# Recognizing a Helical Surface of Ribose 5-Phosphate Isomerase B

The site on ribose 5-phosphate isomerase B posed a problem of mixed chemistry. Nonpolar side chains lay among arginines, lysines and glutamates on its helices, and beside them ran a C-terminal tail with exposed backbone groups. A binder had to cover the nonpolar surface while leaving the polar groups either paired or in water.

The target sequence was: MKLAIGADHAGFPLKEEVREFVKRLGHEVDDLGAYSAEPSDYPDFAEKVGLALIEGRAERGILICGSGVGVNVAANKLPGVRACMCHDTYSAHQGVEHDNMNVLVLGARIIGPALAFDLVTSFLNAAFQSQVERYTRRLNKVYAIEARYMPGSKKA

The starting design, a minibinder of 89 residues, was: HHDDEEYLEELEELAEAFEEIEEYFKENKEKDGDEIESTMKEIFKVLKGHLDELEEALRSGDEDIDYLKLRIAIALMKQEVKRFRKQFL

The two are predicted to dock like this:
């Protein structure tokens, strides 16, 4: 699977471990930064990962910051991104299966590598269950909300 | 702008796809009770409005176009056309 991964400085060490892990699983990974532990701003990486998904350069994304909360909020500002912070394996696969989640968010100050690997595995092995009528019906309402409130193409 | 013709080509392809989708919904009017179908109709009605605005802006040479937003809108429209075709055709 083609993946995009990003993190701020707080998430950088865990990002490096997750990046190596997903490569060992046989995935292609586009590393969109950060590339060091020097202080940086999580919205920059949420945008880079989100654009990679929207433009079709990656199928799923992984975003990591300190708690995960801020980068999750920022990622969901981009149309076409369905980001969720998951620190339990049930949410990590159920979010894909029921809600077509395409970005997994992790908090590097909340979890360590062992749990992160389980979460990533759960996330990547799941597929949206489009044959279940209620999942498709509800997800289409999410897409309708997104379309309805999509900003215009003009400069501000 | 040197990219405007490329974007107009993409928008023309999307306009053709939207016409096919519109014809599908006209032919399947009796299915209006299906909430999945009615939600898809709403999505494409809204996207058609965005498509028309983008086409007009590009053809008129509007200098206020935000090309990042344009690319995002085109990508989302393509994704929704692909979802429709997989689901209904």
């Amino acid at each position: 699977m083609k993946l995009a991964i990003g993190a701020d400085h707080a998430g950088f060490p865990l990002k490096e471990e997750v990046r190596e892990f997903v490569k060992r699983l046989g995935h292609e990974v586009d590393d969109l930064g950060a590339y060091s532990a020097e202080p940086s701003d999580y919205p920059d990486f949420a945008e880079k990962v989100g654009l990679a998904l929207i433009e079709g350069r990656a199928e799923r994304g992984i975003l990591i910051c300190g708690s995960g909360v801020g980068v999750n909020v920022a990622a969901n500002k981009l149309p076409g991104v369905r980001a969720c912070m998951c620190h339990d394996t049930y949410s990590a696969h159920q979010g894909v299966e029921h809600d077509n989640m395409n970005v997994l968010v992790l908090g590097a100050r909340i979890i360590g590598p062992a749990l992160a690997f389980d979460l990533v595995t759960s996330f990547l092995n799941a597929a949206f269950q489009s044959q279940v009528e209620r999942y498709t019906r509800r997800l289409n309402k999410v897409y309708a909300i997104e379309a309805r409130y999509m900003p215009g193409s003009k400069k501000a | 702008h040197h990219d405007d013709e490329e974007y107009l080509e993409e928008l023309e392809e999307l306009a053709e796809a939207f016409e096919e989708i519109e014809e599908y919904f006209k032919e399947n009017k009796e299915k209006d009770g299906d909430e999945i179908e009615s939600t898809m109709k709403e999505i494409f009605k809204v996207l058609k409005g965005h498509l028309d605005e983008l086409e007009e802006a590009l053809r008129s040479g509007d200098e206020d176009i935000d090309y990042l937003k344009l690319r995002i809108a085109i990508a989302l429209m393509k994704q929704e056309v692909k979802r429709f075709r997989k689901q209904f055709l």

All structures and binding effects described here were predicted by computation, and none was measured in a laboratory.

In the starting model, the binder's second helix followed the target from Glu133 to Ser153. The next binder loop lay against the target's tail, and the third helix covered target Leu51, Ile54 and Pro79. Each variant was made from the best design up to that point, called the parent, and compared with it.

## The contact helices and their flanking loops

The variant L47V/L68M/L76P was predicted to impair binding severely. In the parent, binder Leu76 in the third helix rested on target Pro79, while binder Leu47 only grazed target Ala147 and Met150, and binder Leu68 grazed target Leu51. The variant could not be placed reliably on the target. Proline lacks the amide hydrogen that a helix needs, making L76P the likeliest culprit, although it was not tested alone.

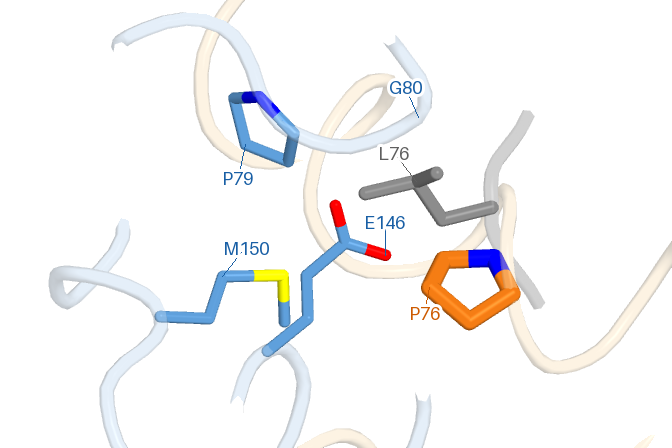
L76P is shown near target Pro79, Gly80, Glu146 and Met150, with the variant laid onto the parent's pose, the old side chain gray, the new one orange and target residues blue. Dashes in these pictures mark polar contacts in a single prediction; the text counts only contacts that most of the models share.

I36E, near the start of the second helix, came out behind in the prediction. Binder Ile36 had nestled against target Glu133, Thr136 and Arg137, and with glutamate no dependable binding geometry emerged. Even polar residues offer carbon surfaces for packing, and a carboxylate probably suited these poorly while also facing the like charge of Glu133.

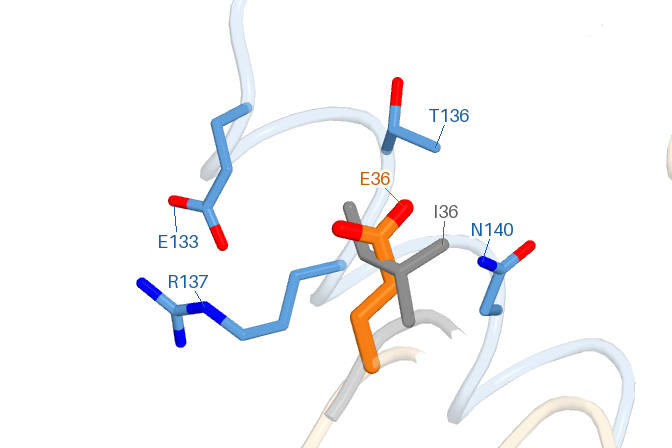
I36E is shown beside target Glu133, Thr136, Arg137 and Asn140.

In the loop between the second and third helices, I65E was computed to be unfavorable. Binder Ile65 had only brushed target Ser153 and Lys155, and the variant's position was uncertain, so the contacts explained little. One possibility was that another negative charge disturbed an already acidic loop.

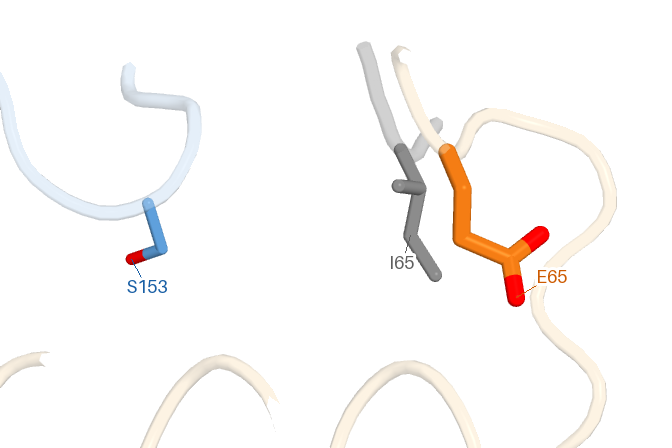
I65E is shown beside target Ser153.

A75L, in the third helix, brought a predicted loss. Binder Ala75 had sat directly against target Ile54, whereas the leucine variant had no well-defined placement. The methyl group may already have filled the available space, so that a larger side chain pushed the surfaces apart.

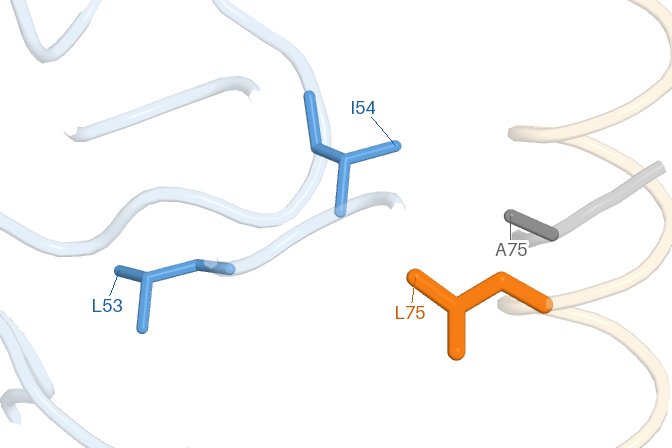
A75L is shown with target Leu53 and Ile54.

D34N left predicted binding essentially unchanged. Neither aspartate nor asparagine made lasting contact with the target from this position, in the loop before the second helix, which probably explained why the charge mattered little. The change was not kept.

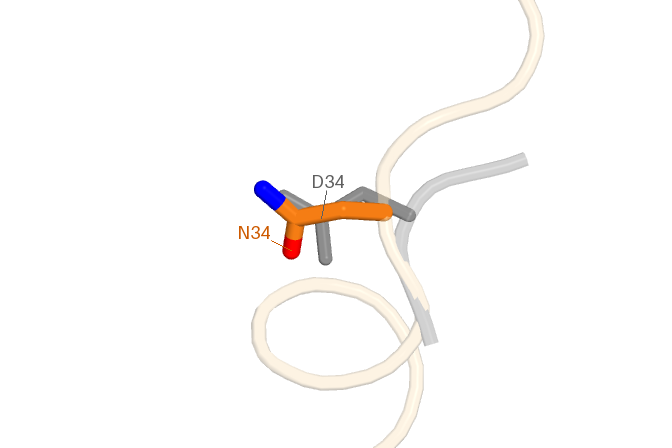
D34N is shown with no target residue close enough to be drawn.

The loop variant D64Q/I65N came out level with the parent in the prediction and was set aside. Binder Gln64 preserved the hydrogen bond between its backbone and that of target Lys155. Binder Asn65 replaced the isoleucine's glancing contacts with a hydrogen bond to target Lys154. An exposed hydrogen bond often only replaces one to water, which may be why this one brought no evident benefit.

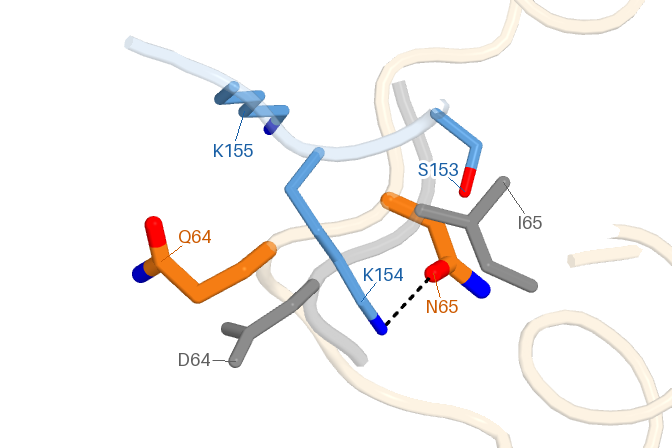
D64Q/I65N is shown along target Ser153, Lys154 and Lys155.

The variant I36K/L76S was predicted to bind more weakly. It replaced both the isoleucine that lay against target Glu133, Thr136 and Arg137 and the leucine that covered target Pro79, and it yielded no trustworthy complex. The effects could not be separated, but losses with either charge at binder position 36 were consistent with a need for nonpolar packing there.

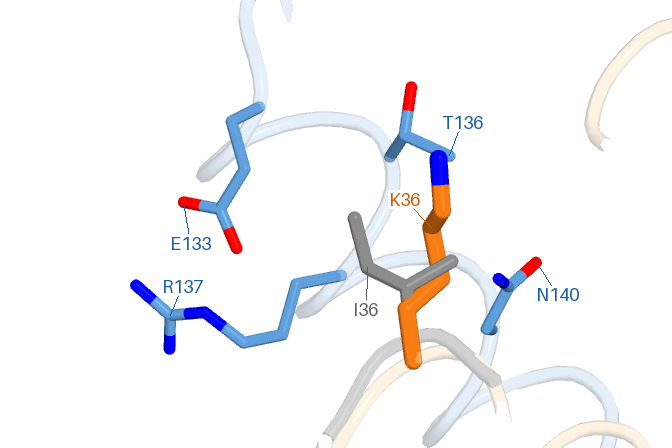
I36K is shown among target Glu133, Thr136, Arg137 and Asn140.

D64E was computed to be neutral, and the starting design remained the parent. Like aspartate and glutamine before it, binder Glu64 bonded through its main chain to the main chain of target Lys155. Such a bond uses no side-chain atoms, a plausible reason for the tolerance.

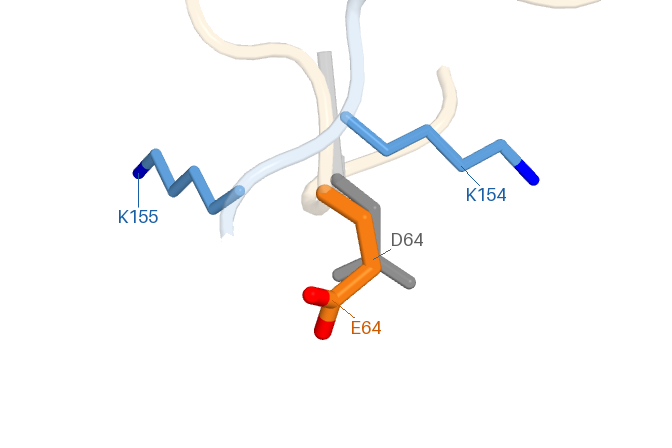
D64E is shown next to target Lys154 and Lys155.

## The target's C-terminal helix and tail

H50M, in the second helix, was predicted to impair binding. Binder His50 had lain against target Met150, and the methionine variant found no convincing fit. Methionine often packs well against aromatic rings, so a flat, partly polar imidazole may have suited this spot better than a flexible chain.

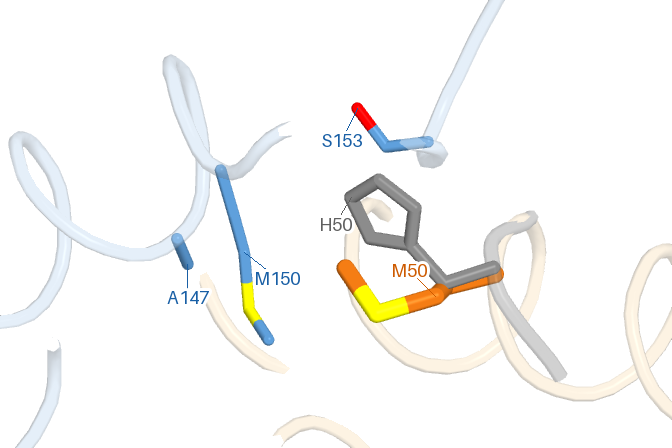
H50M is shown with target Ala147, Met150 and Ser153.

E10K/V46D/E80F produced a large predicted gain and became the parent. In the second helix, binder Val46 had touched target Ala147, and Asp46 reached target Arg148 as well, putting a negative charge near a positive one. Binder position 10, in the first helix, had no persistent target contact before or after, and Phe80 in the third gave up the glutamate's faint contact with target Tyr143. Elsewhere, binder Leu47 settled onto target Ala147, while binder Arg83 lost its hydrogen bond to target Asn140. Charge pairing at position 46 was an attractive explanation, but no variant isolated it.

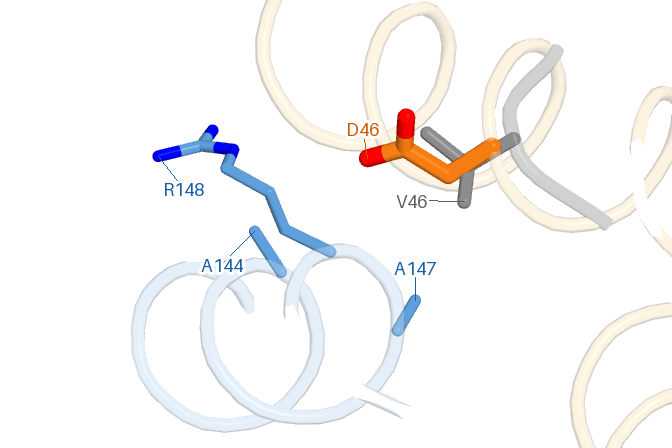
V46D is shown facing target Ala144, Ala147 and Arg148.

D46N/I65M/R83T came out far behind this new parent in the prediction. It removed the negative charge beside target Arg148, altered the loop near the tail, and shortened the third-helix side chain that had leaned on target Tyr143. The modelled complex was too uncertain to show new contacts. The result fitted a role for binder Asp46 or Arg83 without establishing either.

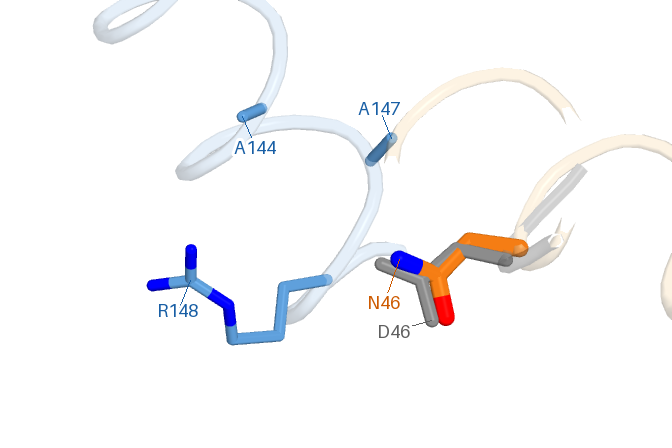
D46N is shown with target Ala144, Ala147 and Arg148.

I43V/D66P was computed to be strongly unfavorable. In the second helix, binder Val43 still met target Tyr143 and Ala144, as isoleucine had. In the loop, Pro66 lost the aspartate's backbone hydrogen bond to target Ser153 and its packing against target Lys155. The bond from binder Asp64 to target Lys155 also disappeared, as did the contact of binder Met40 with target Asn140, although binder His50 gained a hydrogen bond to the backbone of target Ala147. Proline restricts the main chain and cannot donate a hydrogen bond, so it may have unfastened the loop from the tail.

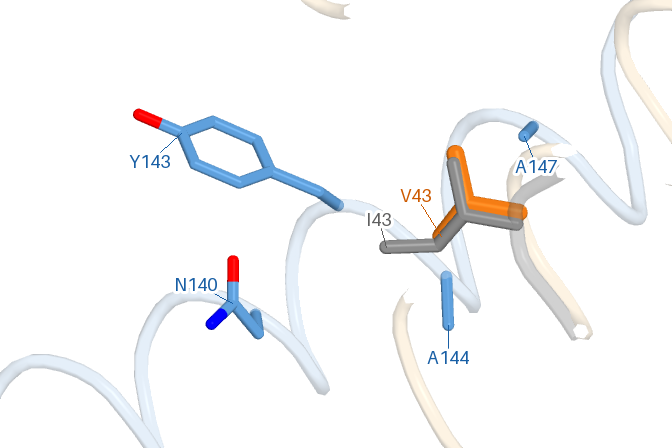
I43V is shown against target Asn140, Tyr143, Ala144 and Ala147.

The single change D66S gave a large predicted loss. No reliable arrangement replaced the one in which binder Asp66 had engaged target Ser153 and Lys155. Serine can make the same backbone bond, so the aspartate side chain itself seemed to matter, perhaps by shaping the loop or by complementing the lysine-rich tail.

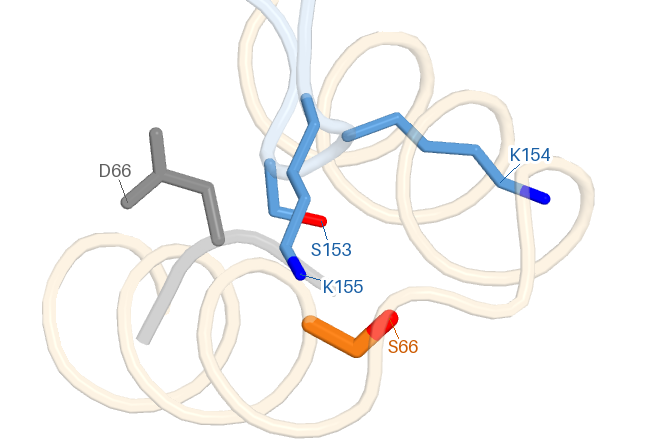
D66S is shown near target Ser153, Lys154 and Lys155, with the variant laid onto the parent's pose.

With D46Y/E56K/D64E, the binder was predicted to bind more weakly, and the parent stood. Binder Tyr46 still touched target Ala147 and Arg148 but offered no negative charge, and position 56 in the second helix stayed out of the interface. Binder Glu64 lost the backbone bond to target Lys155 that it had kept when tested alone. Binder Leu47 left target Ala147, and target Lys154 exchanged its salt bridge with binder Asp62 for packing against binder Glu53. The bulky tyrosine may have shifted the helix and loop, though its share of the loss was unresolved.

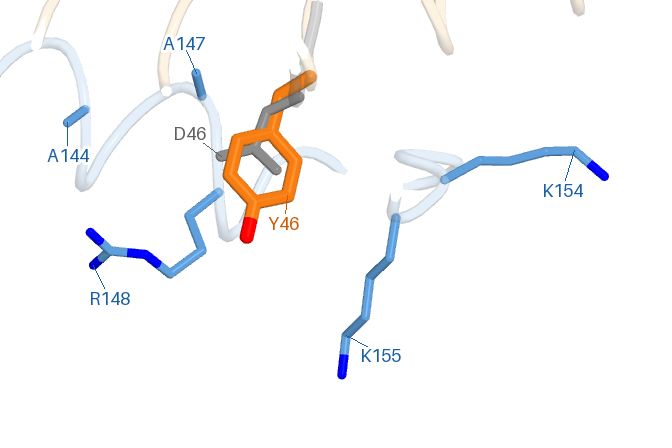
D46Y is shown with target Ala144, Ala147, Arg148, Lys154 and Lys155.

## Around target Ile54, Ser153 and Met150

Q79R, in the third helix, was predicted to improve binding and was carried forward. Binder Gln79 had scarcely reached target Ile54, whereas Arg79 lay against it and donated hydrogen bonds to the backbone of target Leu53 and Ile54. These residues sat near the end of a helix, where carbonyl groups often lack helical partners. Arginine probably suited the spot by combining a long carbon stem with a positive, hydrogen-bonding tip.

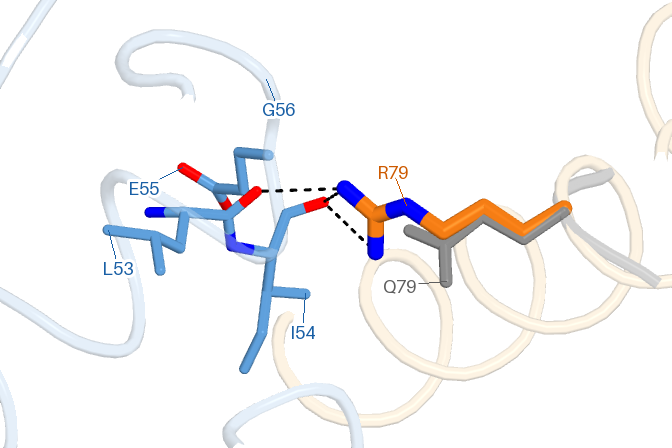
Q79R is shown beside target Leu53, Ile54, Glu55 and Gly56.

E37F/L54T, both in the second helix, came out ahead in the prediction and became the parent. Binder Leu54 had simply rested against target Ser153, and Thr54 formed a hydrogen bond with it. A small hydroxyl-bearing residue seemed a better match for this polar neighbor. Binder position 37 had no sustained target contact as either residue, but an indirect contribution could not be excluded.

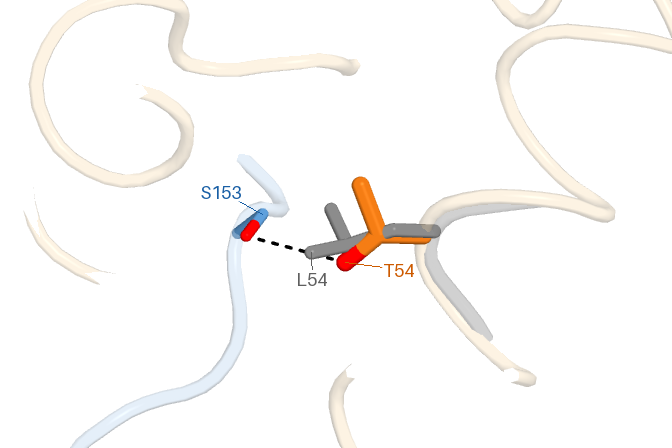
L54T is shown next to target Ser153.

H50M/R83S was predicted to bind much more weakly. Binder Met50 kept the histidine's contact with target Met150, but Ser83 lost the arginine's contact with target Tyr143. Binder Ile72 and Leu76 now also touched target Met150, while Ile72 left target Leu51. Binder Asp46 lost its packing and the salt bridge it made in the parent with target Arg148, and binder Arg79 came near the like charge of target Arg82. H50M had been unfavorable alone in an earlier parent, so both changes may have contributed to this rearrangement.

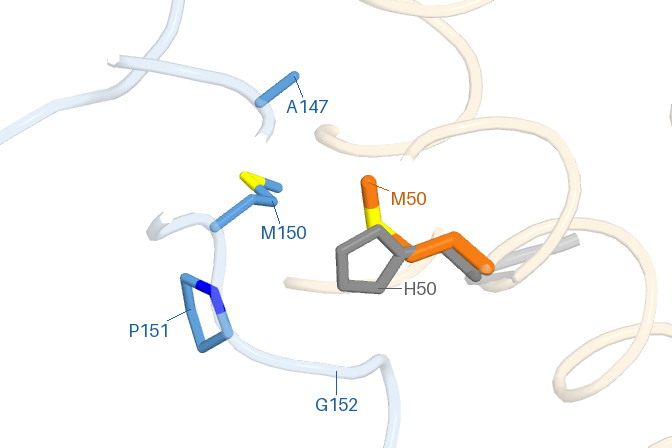
H50M is shown with target Ala147, Met150, Pro151 and Gly152.

## The interface as a whole

The best design carried E10K/E37F/V46D/L54T/Q79R/E80F and was predicted to bind far more tightly than the starting design.

Its sequence was: HHDDEEYLEKLEELAEAFEEIEEYFKENKEKDGDEIFSTMKEIFKDLKGHLDETEEALRSGDEDIDYLKLRIAIALMKRFVKRFRKQFL

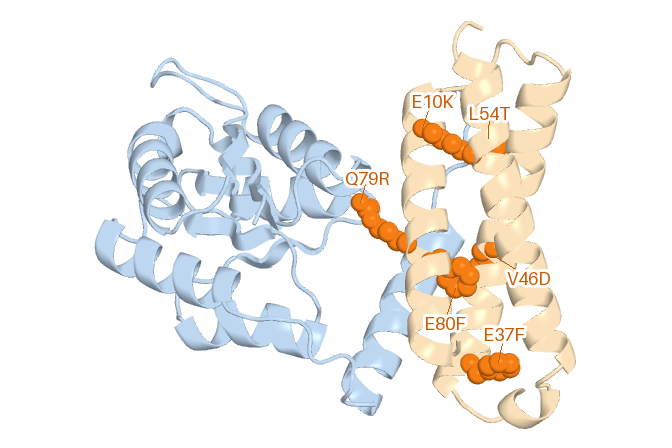
The whole final complex is shown with the target pale blue, the binder pale orange and the side chains that differ from the start as orange spheres.

Along the binder's second helix, the predictions favored nonpolar packing followed by more polar recognition. Binder Ile36 lay against target Glu133, Thr136 and Arg137, Ile43 against target Tyr143 and Ala144, and Leu47 against target Ala147. Binder Asp46 paired with target Arg148, His50 presented a ring to target Met150, and Thr54 bonded to target Ser153. Of these, only Ile36 and His50 were tested by single changes.

On the third helix, the predictions favored a small Ala75 against target Ile54 and a long, hydrogen-bonding Arg79 at the adjacent target backbone. Binder Ile72 and Leu76 covered the nonpolar patch around target Pro79, and Arg83 lay on target Tyr143, though position 72 was never varied and the other two changed only in combinations. In the binder's loop, the favored arrangement was backbone pairing with the target's tail, with aspartate at position 66 and some freedom at position 64.

The predictions argued against charge at binder position 36, methionine at 50, an added acid at 65 and extra bulk at 75. With less certainty about individual causes, they also disfavored removing the charge of Asp46, shortening Leu76 or Arg83, and placing proline within a contact helix or where the loop paired with the target's backbone.